Interviewer: The target is guanylate kinase from Poribacteria bacterium: MLIVITGPSGVGKTTIIKSLLRLNPNFKYSVSLTTRQPRHNEKHGIDYHFISEEEFKDKIAKDEFAEWSEVYGKYYGRLKKDLDDSASDVVVGIDVQGALKLKKTHPQGVFIFILPKSEKALEMQLRGRGTENESSLKTRLDSAIHELNKADEFDYKVINDEVNEAVKKIMCIIVAEKCRVRKCV

The starting design is a 70-residue minibinder: QSEAAKEIQELVDEFEDAYGGFNDDAGDIVDELYRLVREHEGELSEEELREFRALIDDYDRLIVERARAQ

In silico complex, binder last:
């Protein structure tokens, strides 16, 4: 089963995903492919799949990526086959724009949107990060609110007030989805 | 290159990983980059400050642009 966890920047998605994977050792986390060199503390197949630029471009030409991007001459992507693994429960942590793309190509996935406790809580979190000035803060907050307005395009919403409660709700969703008679056509 | 510049460069590299992977932590990294540059302003050359500030501003624009794409 494909499980996609998304939400606005700063909502605590990474902490939720780490806790979810810790409680479910049989879940696979989607490992990206990259053309950058591994750092000394990174391992192939764990942090990333490190491949050559030539190999990456060959996979682009063969339409093997579910999504990919180029950032300052480095390539990053996720393989379709890793998301299409019907024998495994695969967890993907991705931003809202990436999740919208995956929903178009992988509508069979379970798409869970993580909400902040409130818009005020999100604003306080952004202020607490030491954002430089009120103009920059306003721009970042407006962008986060824009992302929040996309929540209704996904399958489920989960408020992150306490991580353990958010993870519990996500587990309930996964169990319920595994009990479905069939997905819509 | 100062110790401050090395620390900032490491976080620049982390941003590119997060943004390239569509990881929403990329915005948090931009915020930390602004903080580090401000904190270590006196330890950086004028050229380093100009280059890091321009790069971080570009990163902030990328995050906002991606959030508003649709």
């Amino acid at each position: 089963m494909l499980i996609v966890i998304t939400g606005p920047s700063g909502v605590g998605k990474t902490t939720i995903i780490k806790s979810l994977l810790r409680l479910n050792p049989n879940f696979k986390y989607s490992v990206s492919l990259t053309t950058r060199q591994p750092r000394h503390n990174e391992k192939h197949g764990i942090d990333y799949h490190f491949i050559s630029e030539e190999e990456f471009k060959d996979k682009i030409a063969k339409d093997e990526f579910a999504e990919w991007s180029e950032v300052y001459g480095k390539y990053y992507g996720r393989l379709k086959k890793d998301l299409d693994d019907s024998a495994s429960d695969v967890v993907v942590g991705i931003d809202v724009q990436g999740a919208l793309k995956l929903k178009k190509t992988h509508p069979q996935g379970v798409f869970i949107f993580i909400l902040p406790k409130s818009e005020k809580a999100l604003e306080m979190q952004l202020r607490g990060r030491g954002t430089e000035n009120e103009s920059s803060l306003k721009t970042r907050l407006d962008s986060a609110i824009h992302e929040l307005n996309k929540a209704d395009e996904f399958d489920y919403k989960v408020i992150n007030d306490e991580v353990n409660e958010a993870v519990k709700k996500i587990m309930c969703i996964i169990v319920a989805e595994k009990c479905r008679v069939r997905k819509c056509v | 290159q100062s110790e401050a510049a090395k620390e900032i460069q490491e976080l620049v590299d982390e941003f590119e990983d997060a943004y390239g992977g569509f990881n929403d932590d990329a915005g948090d990294i931009v915020d930390e980059l602004y903080r580090l540059v401000r904190e270590h302003e006196g330890e950086l050359s004028e050229e380093e400050l100009r280059e890091f500030r321009a790069l971080i501003d570009d990163y902030d624009r990328l995050i906002v642009e991606r959030a508003r794409a649709q």

How does it sit?

Designer: All three helices touch the target. The first places Asp17 against the target's Arg36 and Arg39, and the following loop tucks Phe22 against its Ile94. The second brings acidic side chains to the target's Lys13, Arg129 and Arg140, while the third runs from its Tyr72 to its His146. These structures and every effect on binding are computed, not measured.

Interviewer: The first variant changes the binder's Phe22 to Leu and Arg66 to Asn. What do those residues touch?

Designer: Phe22 rests against the target's Ser69, Ile94, Asp95 and Gly98, while Arg66 forms a salt bridge with Asp95 and lies against Gln97. Predicted affinity falls, and no reliable binding position emerges. Losing either the ring or the charge could be responsible. The starting design remains the incumbent, the best so far, on which each variant is built.

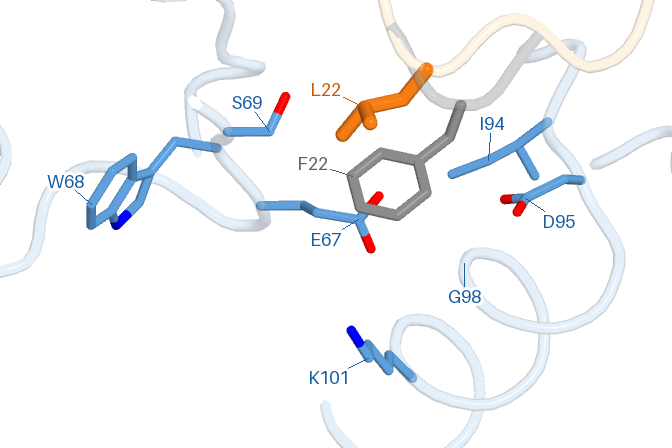
Phe22 to Leu near the target's Ser69, Ile94 and Asp95, with the old side chain gray, the new one orange and target residues blue. The close-ups each come from a single predicted structure, whose polar contacts are dashed; only those that persist from model to model count as bonds in the text.

Interviewer: What about Asp17 to Asn with Asp31 to Ile?

Designer: Asp17 pairs with the target's Arg36 and Arg39 and hydrogen-bonds to its Tyr76. Asp31 pairs with its Arg129 and Arg140. This variant scores below the incumbent and cannot be placed confidently. Both changes remove a negative charge facing arginines, a plausible cause.

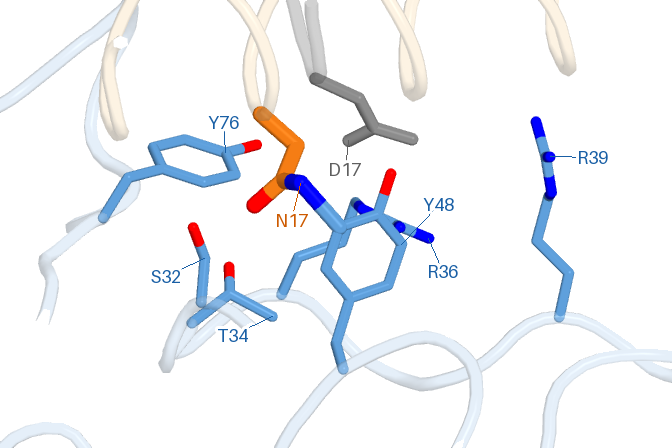
Asp17 to Asn beside the target's Arg36, Arg39 and Tyr76.

Interviewer: And Glu16 to Leu with Asp17 to His?

Designer: Glu16, next to Asp17 on the first helix, lies against the target's Val71 and Tyr72 and makes a salt bridge with its Lys74. The pair is predicted to impair binding, leaving the placement uncertain. Stripping neighboring acids from a basic patch probably costs too much.

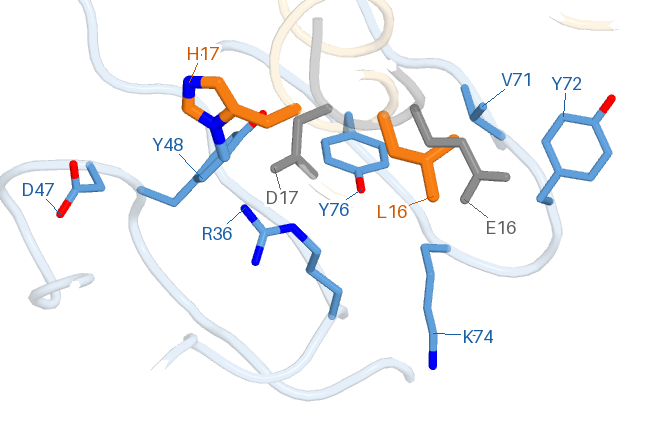
Glu16 to Leu and Asp17 to His near the target's Arg36, Lys74 and Tyr76.

Interviewer: Suppose we change Asp17 to Glu and Arg38 to Ala?

Designer: Asp17 has its arginine partners, and Arg38 reaches the target's Glu132 and the backbone of its Gly130. The modelled interface deteriorates, with no dependable arrangement. Glutamate keeps the charge but may be too long here, though the loss of Arg38 confounds that reading.

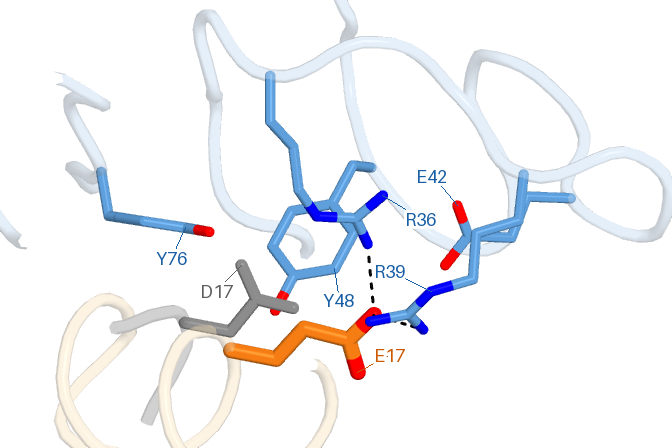
Asp17 to Glu among the target's Arg36, Arg39, Glu42 and Tyr76.

Interviewer: Then how does Arg38 to Ala fare alongside Asp28 to Glu?

Designer: Asp28 only grazes the target's Ser9, Gly10 and Arg129, while Arg38 holds its Gly130 and Glu132. Predicted affinity is about unchanged, so the incumbent stays. Glu28 leans on Gly10, and Ala38 has no lasting partner. Arg38 thus looks dispensable, which points to Asp17 to Glu as the previous variant's problem.

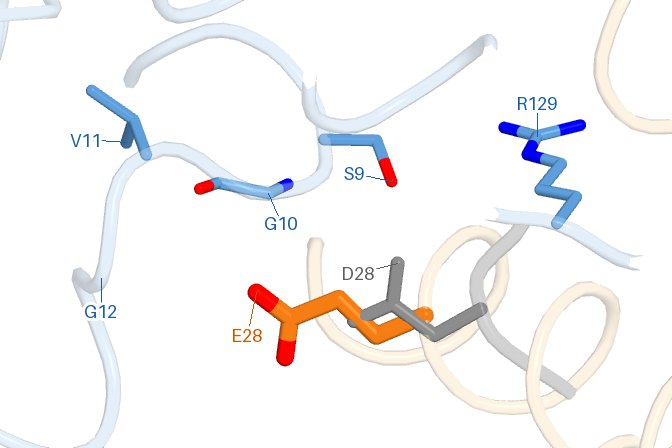
Asp28 to Glu near the target's Ser9, Gly10 and Arg129.

Interviewer: On the third helix, what of Asp60 to Leu and Arg68 to Ala?

Designer: Asp60 forms a salt bridge with the target's Arg140, and Arg68 rests on its His146. The variant scores level with the incumbent and is not kept. Leu60 lies against Thr139 and Arg140, while Ala68 hardly reaches His146. The binder's Asp28 now pairs with Arg140, perhaps compensating.

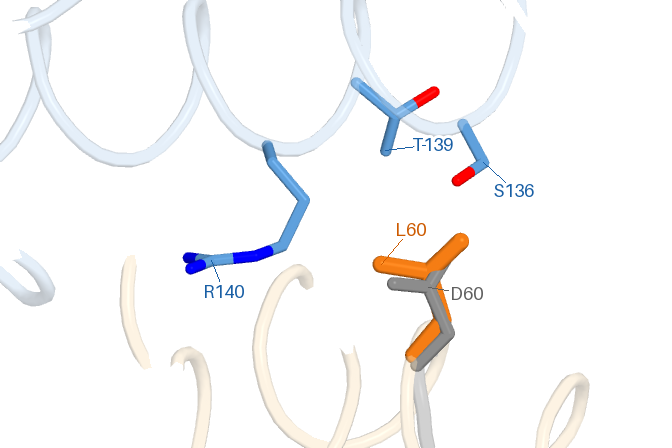
Asp60 to Leu beside the target's Ser136, Thr139 and Arg140.

Interviewer: How about Glu16 to Gln with Asp28 to Ile?

Designer: Glu16 has its salt bridge to the target's Lys74, and Asp28 sits loosely near its Arg129. Predicted affinity falls, and the binder finds no convincing position. Glutamine keeps glutamate's shape without its charge, suggesting that the charge matters, but Ile28 could also be at fault.

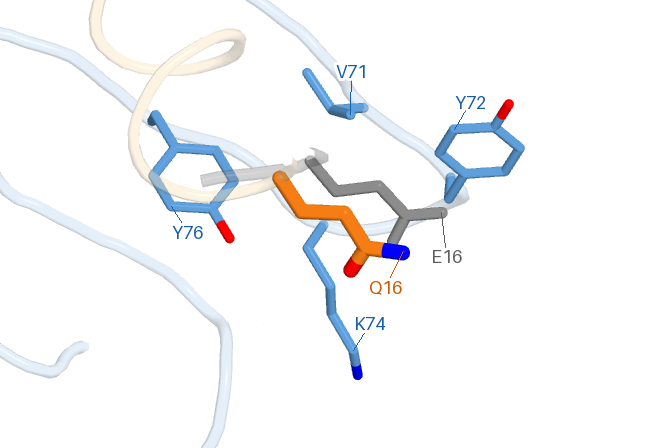
Glu16 to Gln near the target's Val71, Tyr72 and Lys74.

Interviewer: Next come Gly20 to Glu and Asp25 to Ile.

Designer: The backbone of Gly20 hydrogen-bonds to the target's Ser69, and Asp25 hydrogen-bonds to its Thr14. These changes are predicted to impair binding, and the docking becomes unreliable. A backbone this close to the target may leave no room for a side chain, although the lost bond to Thr14 could contribute.

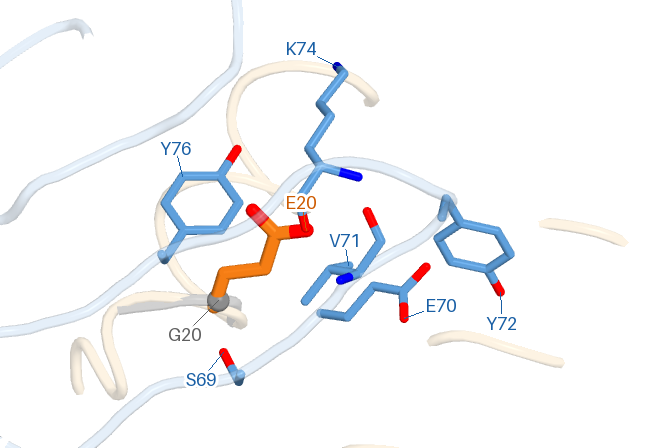
Gly20 to Glu, with the variant laid onto the earlier design's pose, near the target's Ser69, Val71 and Tyr76.

Interviewer: What happens with Tyr34 to Phe and Tyr59 to Phe?

Designer: Tyr34 has no consistent partner, and Tyr59 sits against the target's Tyr72. Predicted affinity holds steady, leaving the incumbent in place. Phe59 keeps that contact and Phe34 touches the target's Arg129, so neither hydroxyl seems essential.

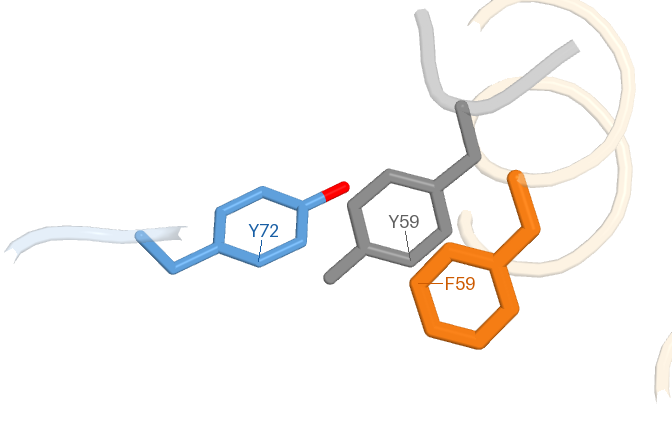
Tyr59 to Phe against the target's Tyr72.

Interviewer: And Glu16 to Asp with Arg68 to Asn?

Designer: Glu16 touches the target's Val71, Tyr72 and Lys74, and Arg68 its His146. The result scores about the same and is set aside. Asp16 loses Tyr72 but keeps the Lys74 salt bridge, while Asn68 hydrogen-bonds to the target's Ser143. Given the leucine and glutamine variants, charge appears more important than length at position 16.

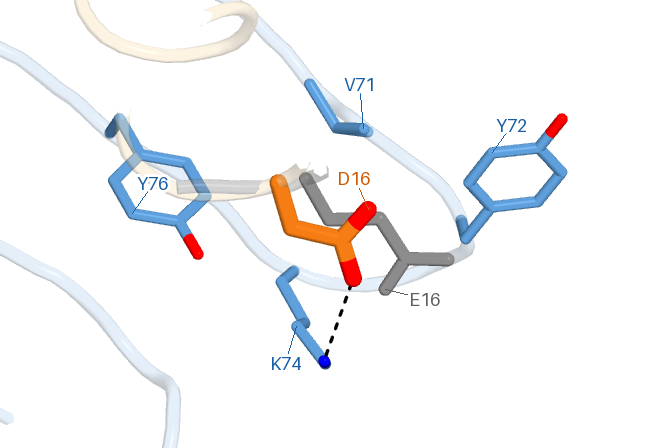
Glu16 to Asp beside the target's Val71 and Lys74.

Interviewer: What about Gln9 to Glu with Tyr34 to Arg?

Designer: Neither original residue touches the target consistently. There is little predicted effect on binding, and the incumbent stands. Glu9 stays out of contact. Arg34 meets the target's Glu132 but also approaches its positive Arg140, so attraction and repulsion may cancel.

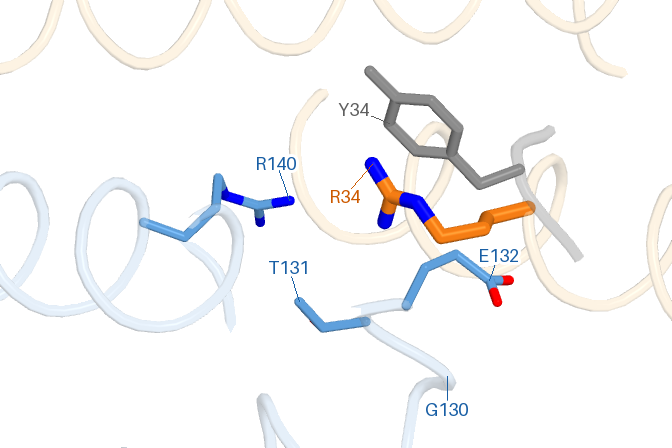
Tyr34 to Arg near the target's Glu132 and Arg140.

Interviewer: Now consider Gly21 to Leu and Gly27 to Met.

Designer: Gly21 makes a backbone hydrogen bond to the target's Arg78, and Gly27 just skims its Ser9 and Arg140. Predicted affinity rises, and this becomes the incumbent. Leu21 keeps the backbone bond and nestles against the target's Ser32, Tyr48, Tyr76 and Gly77. Met27 lies along its Ser9, Arg129 and Arg140. Both seem to fill space that glycine leaves empty, though their shares cannot be separated.

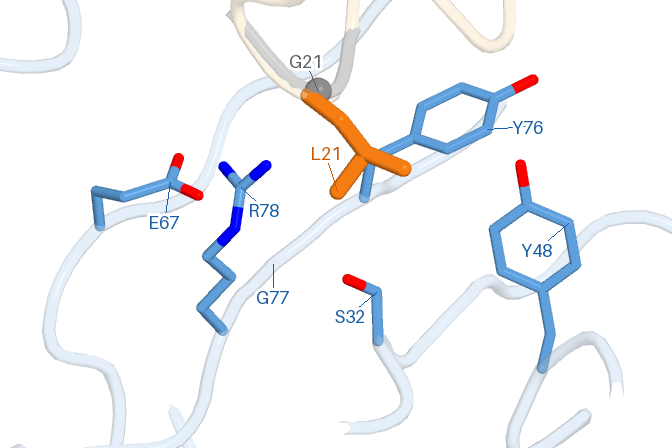
Gly21 to Leu among the target's Ser32, Tyr48, Tyr76 and Arg78.

Interviewer: From there, what of Asn23 to Glu, Asp24 to Ser and Tyr34 to Arg?

Designer: Asn23, in the loop, has no stable contact. Asp24 pairs with the target's Lys13, and Tyr34 brushes its Glu132 and Arg140. The modelled interface improves, and all three are carried forward. Glu23 gains a salt bridge to the target's Arg78, Ser24 only grazes Lys13, and Arg34 has no regular partner. The new bridge may help, but another is lost, so the contacts do not fully explain the gain.

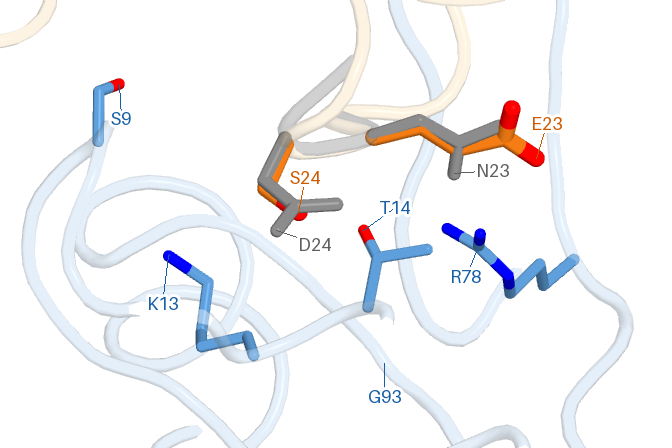
Asn23 to Glu and Asp24 to Ser near the target's Lys13, Thr14 and Arg78.

Interviewer: How do Asp13 to Gly and Arg68 to Leu fare?

Designer: In this incumbent, Asp13 scarcely touches the target's Arg39, and Arg68 hydrogen-bonds to its Ser143. The variant scores above the incumbent and replaces it. Gly13 makes a backbone hydrogen bond to Arg39. Leu68 rests against Ser143 and His146, with a backbone bond to the latter. A compact nonpolar side chain may suit that helix surface, but Gly13 could equally account for the result.

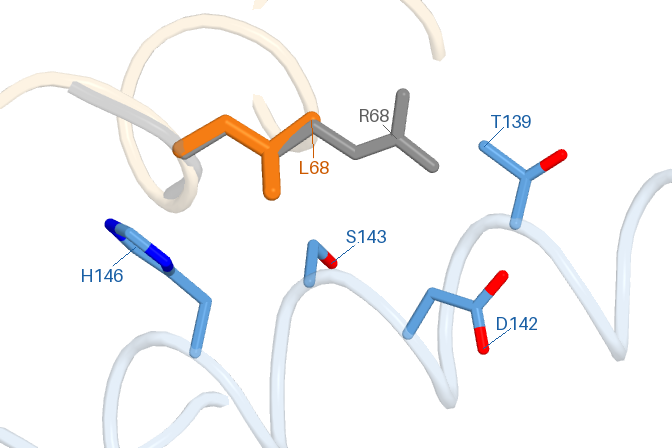
Arg68 to Leu against the target's Ser143 and His146.

Interviewer: And Asp25 to Asn with Leu55 to Gln?

Designer: Asp25 now only brushes the target's Thr14, and Leu55 has no steady partner. Predicted affinity hardly moves, so neither is kept. The replacements are just as detached, which probably explains it.

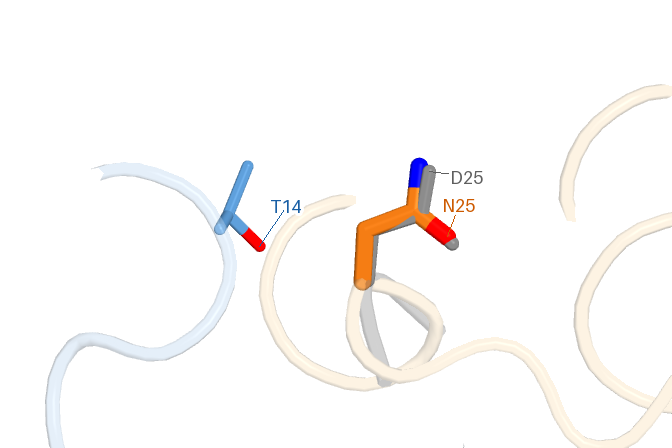
Asp25 to Asn near the target's Thr14.

Interviewer: What about Asp28 to Glu with Leu62 to Met?

Designer: Asp28 now forms a salt bridge with the target's Arg129, and Leu62 leans on its Tyr72. This ties with the incumbent, which stays. Both replacements preserve those contacts, although the binder's Asp31 loses its bridge to Arg129. Either acid seems acceptable at position 28.

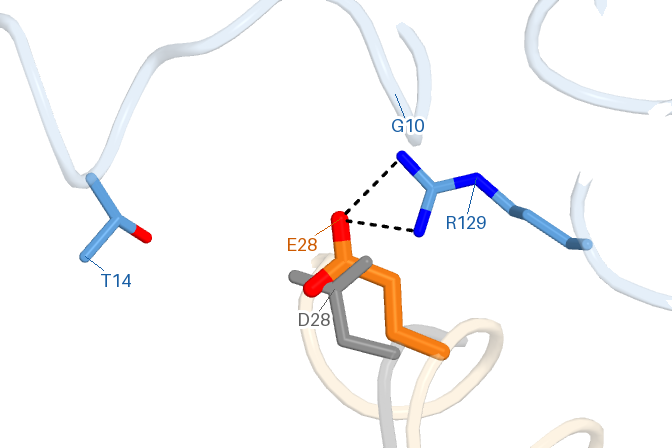
Asp28 to Glu beside the target's Arg129.

Interviewer: Take Glu23 to Met, Leu68 to Phe and Gln70 to Gly.

Designer: Glu23 pairs with the target's Arg78, Leu68 sits on its Ser143 and His146, and Gln70 skims its Gln97, His146 and Lys150. Together the changes are predicted to impair binding, and they are dropped. Met23 loses the salt bridge. Phe68 reaches the target's Asp142 but loses the backbone bond to His146, and Gly70 makes little contact. The binder's Ala69 also loses its backbone bond to Gln97. Any of these losses might be the cause.

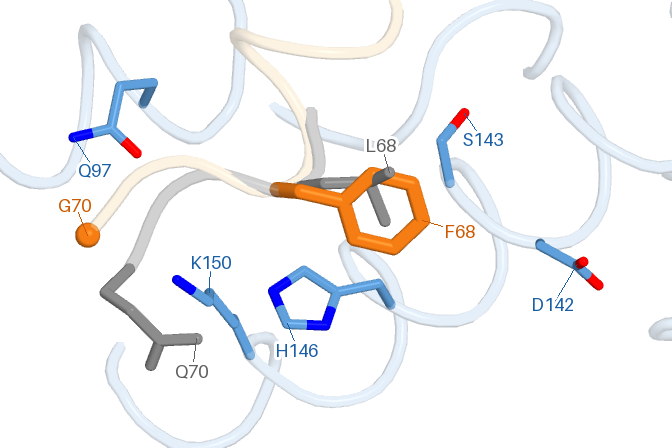
Leu68 to Phe and Gln70 to Gly near the target's Gln97, Ser143, His146 and Lys150.

Interviewer: And Val12 to Met with Leu21 to Lys?

Designer: Val12 makes no lasting contact, while Leu21 lies among the target's Ser32, Tyr48, Tyr76, Gly77 and Arg78. Predicted affinity rises, giving a new incumbent. Lys21 still rests on Ser32 and both tyrosines, keeps the backbone bond to Arg78 and adds a hydrogen bond to Tyr48. Its carbon chain can pack much as leucine does while offering a polar tip. That is a plausible reason, though Met12, still out of contact, could act indirectly.

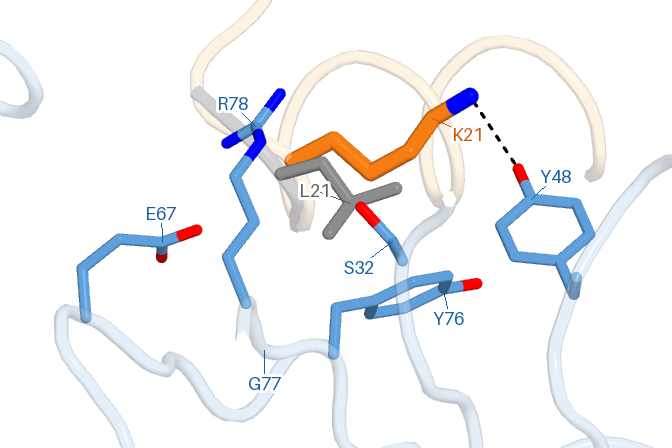
Leu21 to Lys among the target's Ser32, Tyr48, Glu67 and Tyr76.

Interviewer: Which design is best overall?

Designer: That last incumbent, which scores far above the start and has a confidently modelled interface. It carries Met12, Gly13, Lys21, Glu23, Ser24, Met27, Arg34 and Leu68.

Its sequence is: QSEAAKEIQELMGEFEDAYGKFESDAMDIVDELRRLVREHEGELSEEELREFRALIDDYDRLIVERALAQ

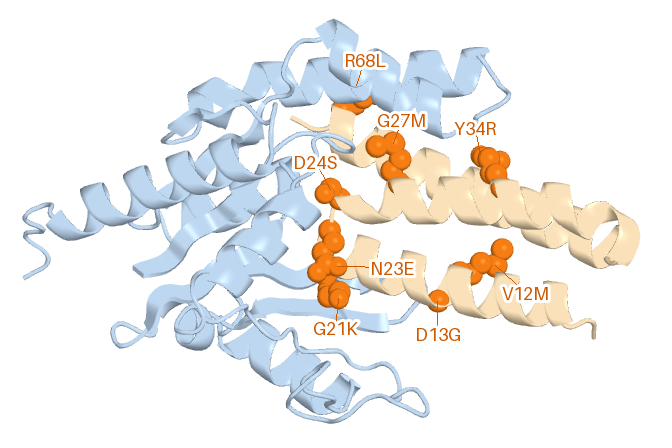
The whole final complex, with the target pale blue, the binder pale orange and side chains that differ from the start as orange spheres.

Interviewer: So what does this target want from a binder?

Designer: The predictions favor acids facing its basic residues: either acid at binder position 16 for Lys74, aspartate at 17 for Arg36 and Arg39, and acids at 28 and 31 for Arg129 and Arg140. They favor filling the space at 21 with a side chain that can pack against the target's Tyr48 and Tyr76 and offer a hydrogen bond, along with methionine at 27 and leucine at 68. The binder's Phe22 and Arg66 flank the target's Asp95, while an aromatic ring at 59 and a nonpolar chain at 62 meet its Tyr72. Binder positions 34 and 38 look permissive.

The changes to avoid are neutralizing 16, replacing Asp17, adding bulk at Gly20, or replacing Phe22 and Arg66 together. Caution also suits the binder's Glu23 and its tail, although the Glu23 salt bridge is not a steady feature of the final model. Since every variant combines changes, these preferences for individual positions remain inferences.